A methionine at the very beginning of the target chain leads into an exposed strand, and a binder can meet both its backbone and its greasy side chain. The target is a YCII-related protein from Bacillus cytotoxicus, and the design is a 64-residue minibinder. All structures and binding effects described here are inferred by computation, not observed in experiments.

Target sequence: MFIVLLKYVKPLNVVENFLQEHVDFLDKHYKRNSFIFSGRRDPRIGGVILVNSDDEVAVQEILMEDPFYNLHLLNMPTSFHHLLTVKRVY

Starting binder: MSEEEIRRDLERVLAEVKADEQRPPGTPTFIPVPPADPELIDYLRRLLRELLGAEIRPPDRAAQ

Computed backbone of the complex, before any changes:
């Protein structure tokens, strides 16, 4: 399993406008038994997710589905820089 | 898992969390932990709640 520590790159008031989209992403992966639990950090600098996978690359691909990534509220994992330049658009 | 194995994993997670707090905002941090063990998962939930102030939500009946 992996504990994923997320940190926002934009102000919390911007992030809060998109919390429902983020929650919908979490719920999708809860239903797939990929996410075990999640929570917000205090202070509200980001979140935490416990992921039921032993494949870090698979976990990184799941995180790319997070609307917070597509909205530029999170930075991508470093190992995905080359994948981002290739694609995974849709 | 034995209590000793769980304690070692929790200590390692604590160290990784402390290291993450010192990093600037950026790429996600991945902390590897052993495969799903109900006791380890419960200890991790409590540890992260105490260390990060995180509101930990189970999948069922979780308020958003």
């Amino acid at each position: 399993m992996f504990i994923v520590l997320l940190k926002y790159v934009k102000p919390l008031n911007v992030v809060e406008n998109f919390l429902q989209e983020h929650v919908d992403f979490l719920d999708k992966h809860y239903k797939r038994n990929s996410f075990i639990f999640s929570g917000r950090r205090d202070p509200r600098i980001g979140g935490v997710i416990l992921v039921n996978s032993d494949d870090e690359v698979a976990v990184q691909e799941i995180l790319m589905e997070d609307p917070f990534y597509n909205l530029h509220l999170l930075n991508m994992p470093t190992s995905f820089h080359h994948l981002l330049t290739v694609k995974r658009v849709y | 898992m034995s209590e000793e194995e769980i304690r070692r994993d929790l200590e390692r997670v604590l160290a990784e969390v402390k290291a993450d707090e010192q990093r600037p905002p950026g790429t996600p941090t991945f902390i590897p932990v052993p495969p799903a063990d109900p006791e380890l998962i419960d200890y991790l939930r409590r540890l992260l709640r105490e260390l990060l102030g995180a509101e930990i939500r189970p999948p069922d009946r979780a308020a958003q």

At the start, binder residues 29 to 33 form a strand that pairs with target M1, I3 and L5. The binder's first helix reaches target I3, L5, K7 and R41, while its second covers a patch around target F37.

## Positions 32 and 37

What follows from P32E in the binder's strand and D37S in the next loop?

Predicted binding is about unchanged, and the starting design stays. Glutamate rests against target F2 as proline did, suggesting that this contact needs no ring. Position 37 has no lasting target contact in either form.

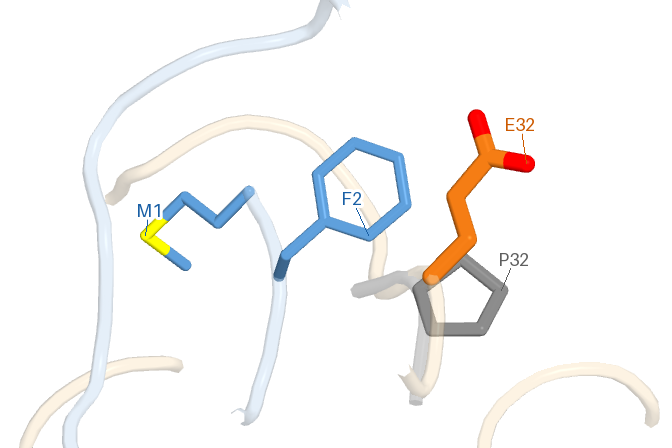
P32E beside target M1 and F2, with the old side chain gray, the new one orange and target residues blue. The close-ups each come from a single predicted structure, whose polar contacts are dashed; the text goes by what most predictions agree on, which may be fewer bonds.

## Positions 26 and 54

How does the binder fare with two loop changes, G26Y and A54Q?

It ranks far lower. Tyrosine makes a backbone hydrogen bond to target N75, but glutamine only grazes target R40, where alanine sat snugly. Binder R57 also loses its backbone pairing with target S38, so the larger residues may displace the loops.

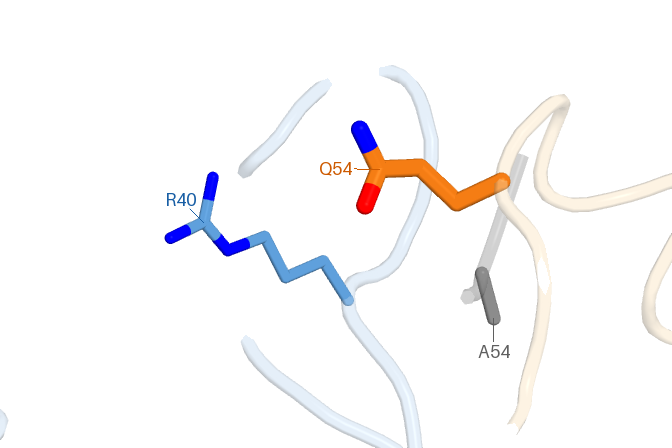
A54Q near target R40, with the old binder overlaid on the new pose.

## Positions 27 and 28

What about T27L and P28E, just before the binder's strand?

Predicted binding is reduced. Glutamate keeps proline's contacts with target L6 and P77, but leucine leaves the patch that threonine covered, target M76, P77 and T78. The binder shifts, and its D20 loses a backbone hydrogen bond to target K7.

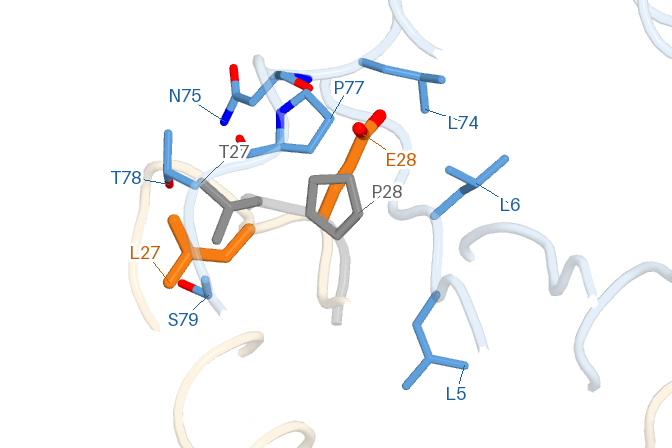
T27L and P28E among target residues including L6, P77, T78 and S79.

## Positions 52 and 58

What happens with L52W in the binder's second helix and P58G in its tail?

Predicted binding improves, and both changes enter the best design so far. Tryptophan retains leucine's contacts with target R41 and V48, and lies against target D42 in place of a backbone hydrogen bond. Glycine brushes target Y30, I36 and F37, where proline had no stable contact. The broad ring, a more flexible tail, or both could be responsible.

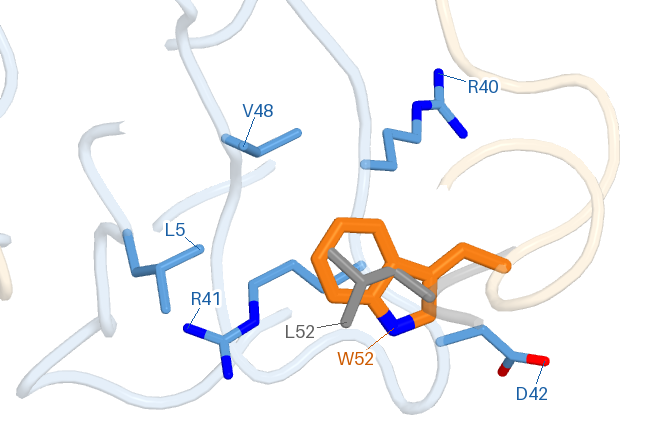
L52W near target R41, D42 and V48, with the old binder overlaid on the new pose.

## Positions 30 and 60

How do F30L in the binder's strand and D60S in its tail compare?

The variant ranks about level and is not kept. Leucine holds target F2, V4, E56 and V59 but falls short of Q60 and L63, so a smaller hydrophobic group seems adequate here. Position 60 still has no regular partner.

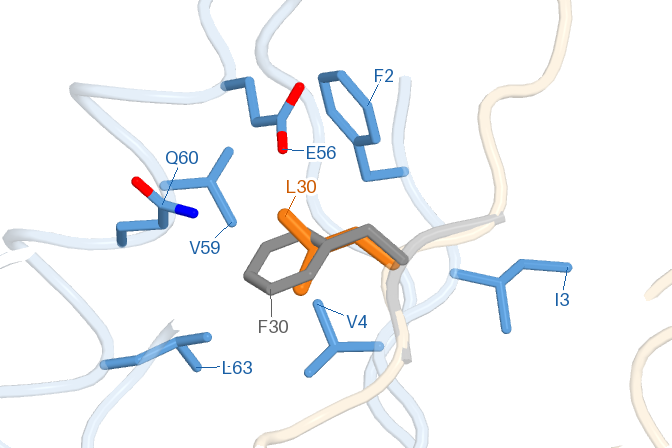
F30L with target F2, V4, E56, V59, Q60 and L63.

## Positions 35 and 59

What comes of replacing two binder loop prolines, through P35S and P59A?

This variant is predicted to bind better and becomes the best design so far. Serine skims target M1 and alanine leans on target Y30, just as the prolines did. The contacts don't explain the gain, though removing a proline's backbone constraint may let a loop settle more comfortably.

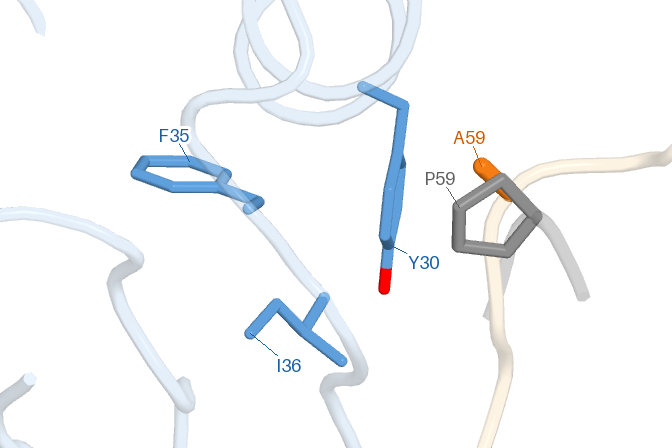
P59A beside target Y30, F35 and I36.

## Positions 24 and 29

Where do P24Q in a loop and T29V in the strand leave the binder?

It is less likely to bind, by the model. Glutamine loses proline's backbone hydrogen bond to target K7. Valine keeps the backbone pairing with target L5, but its side chain meets target H81 instead. As the pose moves, binder V17 and D20 also leave target L5.

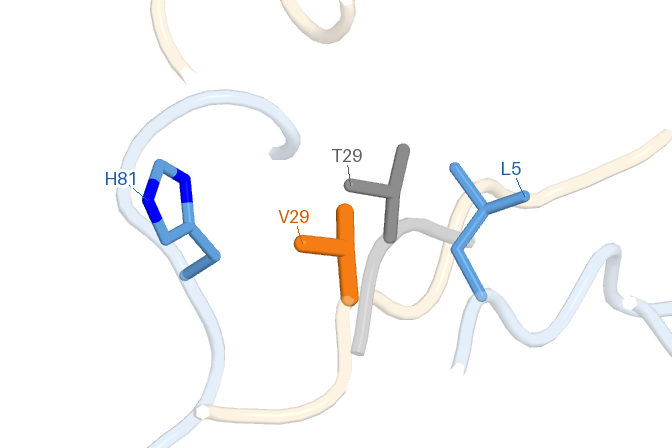
T29V with target L5 and H81.

## Positions 30 and 36

What if the binder takes F30I in its strand and A36K in the following loop?

Predicted binding is essentially the same, so neither is adopted. Isoleucine retains only target F2 and E56. Lysine stays against target M1 and adds a hydrogen bond to target N52 and a salt bridge to target D54, which may offset the thinner packing.

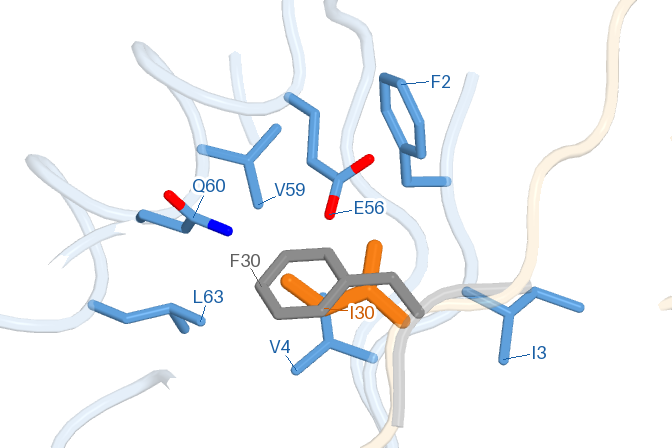
F30I amid target F2, V4, E56, V59, Q60 and L63.

## Positions 30 and 44

How does F30L do alongside L44F in the binder's second helix?

The pair ranks lower. Binder L30 again gives up target Q60 and L63, while F44 meets the same target I3 and F37 as its predecessor. Since F30L was tolerated earlier, the bulkier ring at 44 is the likelier cause.

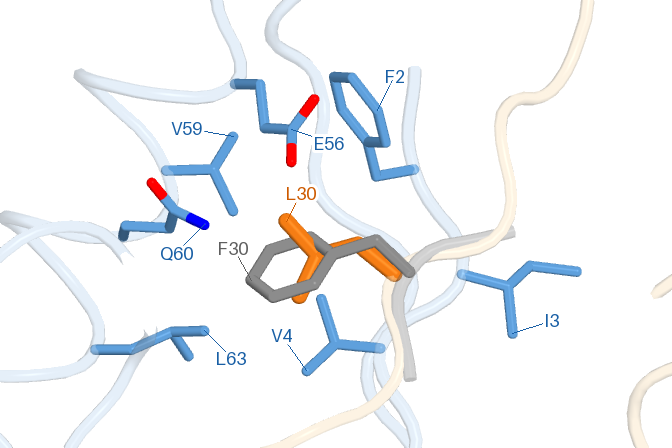
F30L and the surrounding target residues, including F2, V4, E56 and V59.

## Positions 26 and 44

What is the effect of G26V in a binder loop with L44M in the second helix?

Predicted binding is sharply reduced. Valine reaches target V9, and methionine keeps target I3 but trades F37 for L50. The pose shifts, costing the first helix contacts with target I3, L5 and K7. Both variants replacing binder G26 fare badly, so this loop may need glycine's flexibility, though neither isolates it.

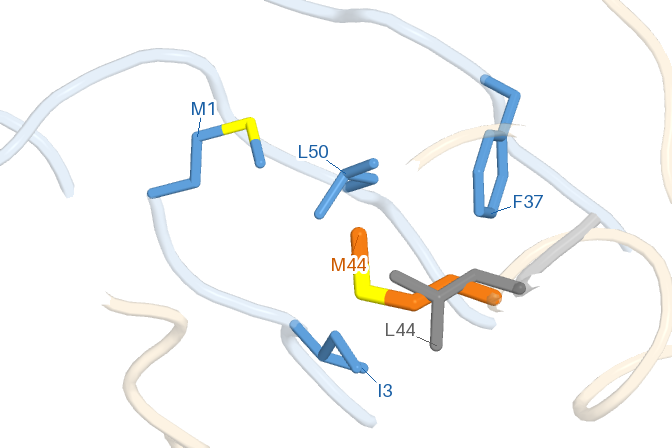
L44M with target M1, I3, F37 and L50.

## Positions 32 and 44

And P32T in the binder's strand, with L44I in its second helix?

The ranking hardly moves, and the best design so far stands. Threonine sits more loosely on target F2 than proline did, and isoleucine keeps target I3 while releasing F37. Those losses seem affordable, perhaps because other binder residues also cover both target rings.

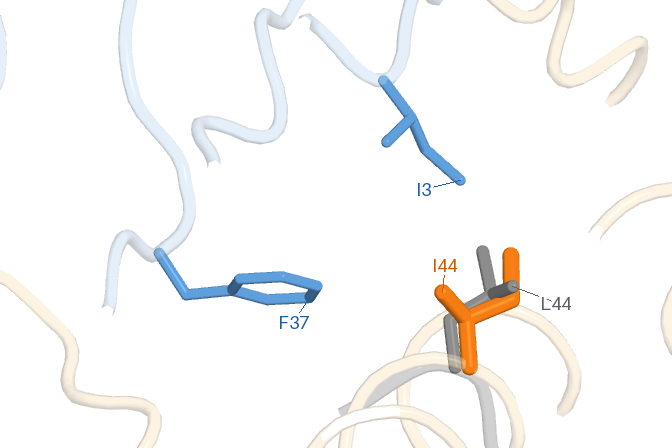
L44I beside target I3 and F37.

## Positions 31 and 33

What do I31V and V33S, both in the binder's strand, bring?

The variant is far less likely to bind, by the model, and cannot be placed reliably on the target. Previously, binder I31 covered target I3 and L5, and binder V33 covered target M1 and I3. Shortening one and making the other polar probably removes hydrophobic support for the strand pairing.

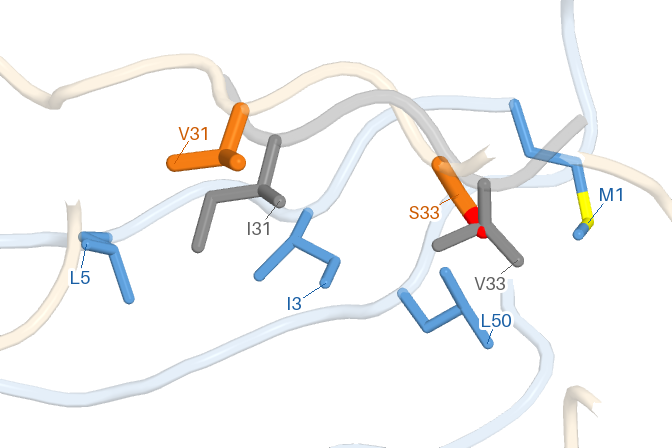
I31V and V33S with target M1, I3, L5 and L50.

## Positions 20 and 59

How does the binder respond to D20F in its first helix and A59V in its tail?

It is predicted to bind worse. Phenylalanine spreads over target L5, L6 and K7 but cannot make aspartate's salt bridges to target K7 and R41, although binder E21 picks up the latter. Valine has a looser hold on target Y30 than alanine. Either loss could matter.

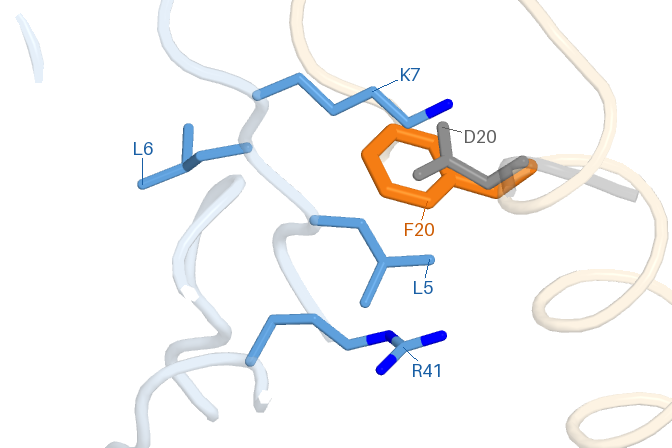
D20F near target L5, L6, K7 and R41.

## Positions 20 and 33

What results from D20R in the binder's first helix and V33A in its strand?

Predicted binding falls steeply. Arginine forfeits the salt bridges to target K7 and R41, whose positive charges probably repel it, and hydrogen-bonds to target H81. Alanine keeps target M1 but no longer reaches I3. The binder moves, and its F30 leaves target F2.

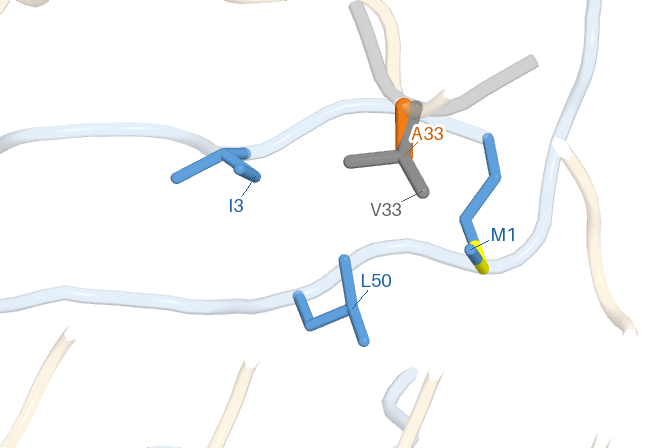
V33A beside target M1, I3 and L50.

## Positions 31 and 54

What about I31K in the binder's strand, plus A54Y after its second helix?

This variant ranks much lower. Lysine loses isoleucine's backbone pairing with target I3 and its packing against target I3 and L5, and the pose changes. Tyrosine gains packing and a hydrogen bond at target R40. A charge on the strand's hydrophobic face is the more plausible culprit.

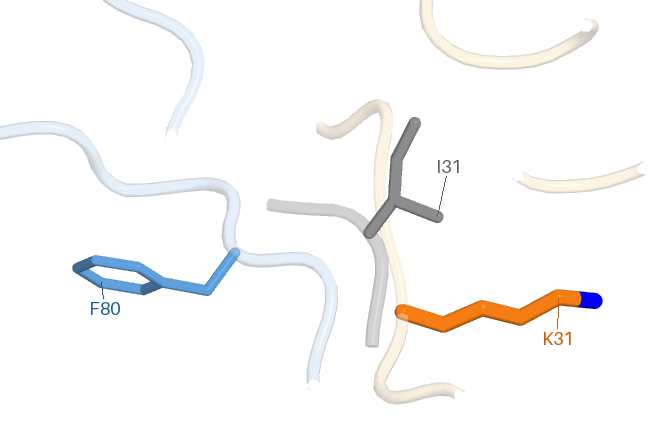
I31K and target F80, with the old binder overlaid on the new pose.

## Positions 17 and 30

How does V17L in the binder's first helix combine with F30I in its strand?

Predicted binding is greatly reduced. Leucine still meets target L5, but isoleucine misses target V4 and V59, and neighbouring binder I31 loses its packing against target I3. F30I was tolerated beside A36K, so either that lysine compensated or the larger L17 disturbs the fit.

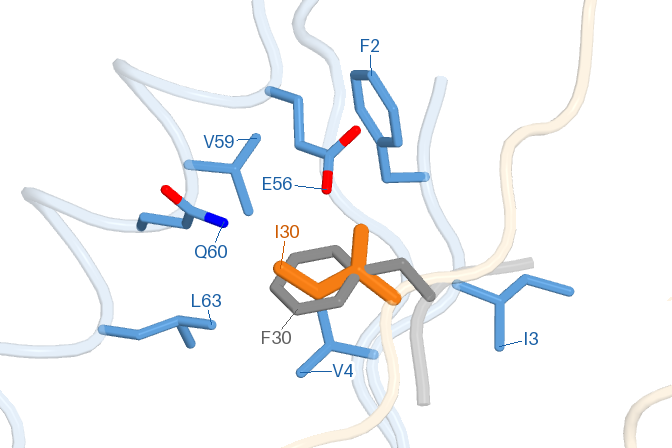
F30I with nearby target residues, including F2, E56, Q60 and L63.

## Positions 31 and 59

What happens when I31Y and A59F put aromatic rings in the binder's strand and tail?

The design is predicted to bind much worse. Tyrosine preserves isoleucine's contacts and adds target F80 and L83, but binder V13 and T29 lose their packing against the target strand. Phenylalanine abandons target Y30, as does the backbone of binder R57. Either ring may be too large for its place.

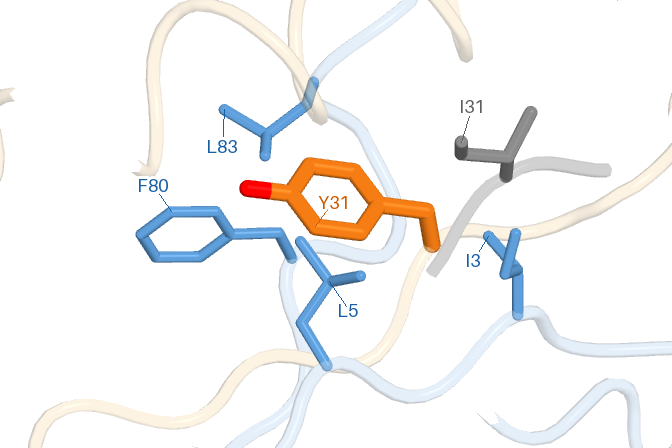
I31Y among target I3, L5, F80 and L83.

## Positions 21 and 35

Where does the binder land with E21L in its first helix and S35F in a loop?

It ranks far below the best design so far. Both positions remain peripheral, 21 near target R41 and 35 near target M1, so their own contacts explain little. The cost may be indirect, since binder V13, V17 and D20 lose contacts with target I3, L5 and K7, respectively.

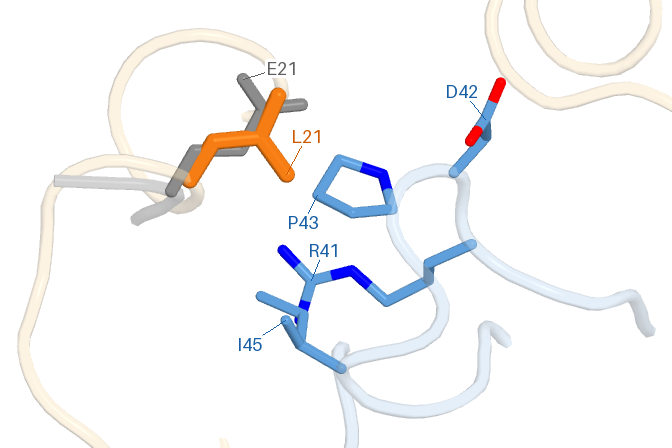
E21L near target R41, D42, P43 and I45.

## Positions 13 and 29

What do V13L in the binder's first helix and T29Y in its strand do?

They reduce predicted binding. Leucine keeps target I3, and tyrosine keeps both packing and backbone pairing with target L5. However, binder V17 slips off target L5 and binder A36 off target M1, suggesting that the added bulk unsettles other parts of the interface.

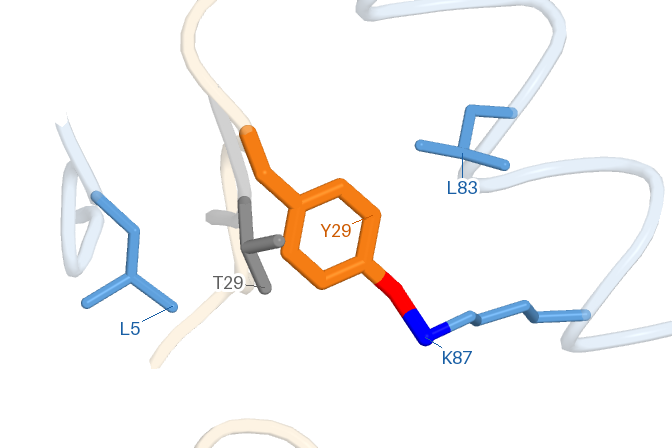
T29Y with target L5, L83 and K87.

## The resulting design

The overall best carries P35S, L52W, P58G and P59A. It ranks higher than the start, and its interface is predicted with confidence.

Final binder: MSEEEIRRDLERVLAEVKADEQRPPGTPTFIPVPSADPELIDYLRRLLRELWGAEIRGADRAAQ

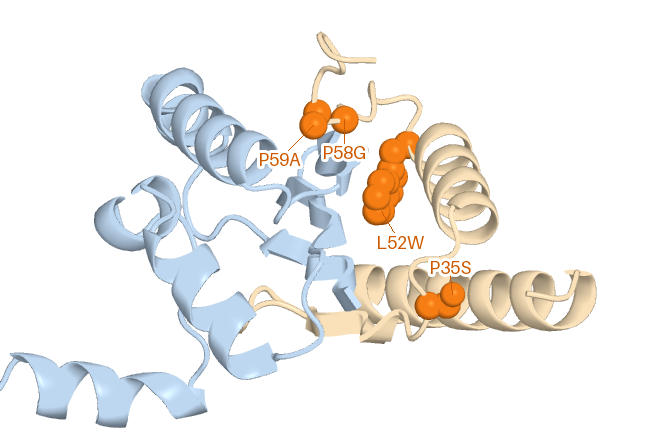
The final complex, with the target pale blue, the binder pale orange and side chains that differ from the start as orange spheres.

## What the target wants

The predictions favor a binder strand paired with target M1, I3 and L5, supported by branched hydrophobic side chains at binder I31 and V33. On its other face, binder F30 covers the patch around target F2 and V4, where leucine can also serve. Binder position 32 appears tolerant.

In the binder's helices, they favor compact valines at 13 and 17, an acid at 20 facing target K7 and R41, and leucine or isoleucine at 44. Binder W52 with G58, and S35 with A59, improve predicted binding as pairs, so no single change earns the credit.

With the same caution about paired changes, the predictions argue against shrinking binder positions 31 and 33, putting a charge or ring at 31, removing the acid at 20, enlarging A59, or reworking the binder loop from P24 to P28.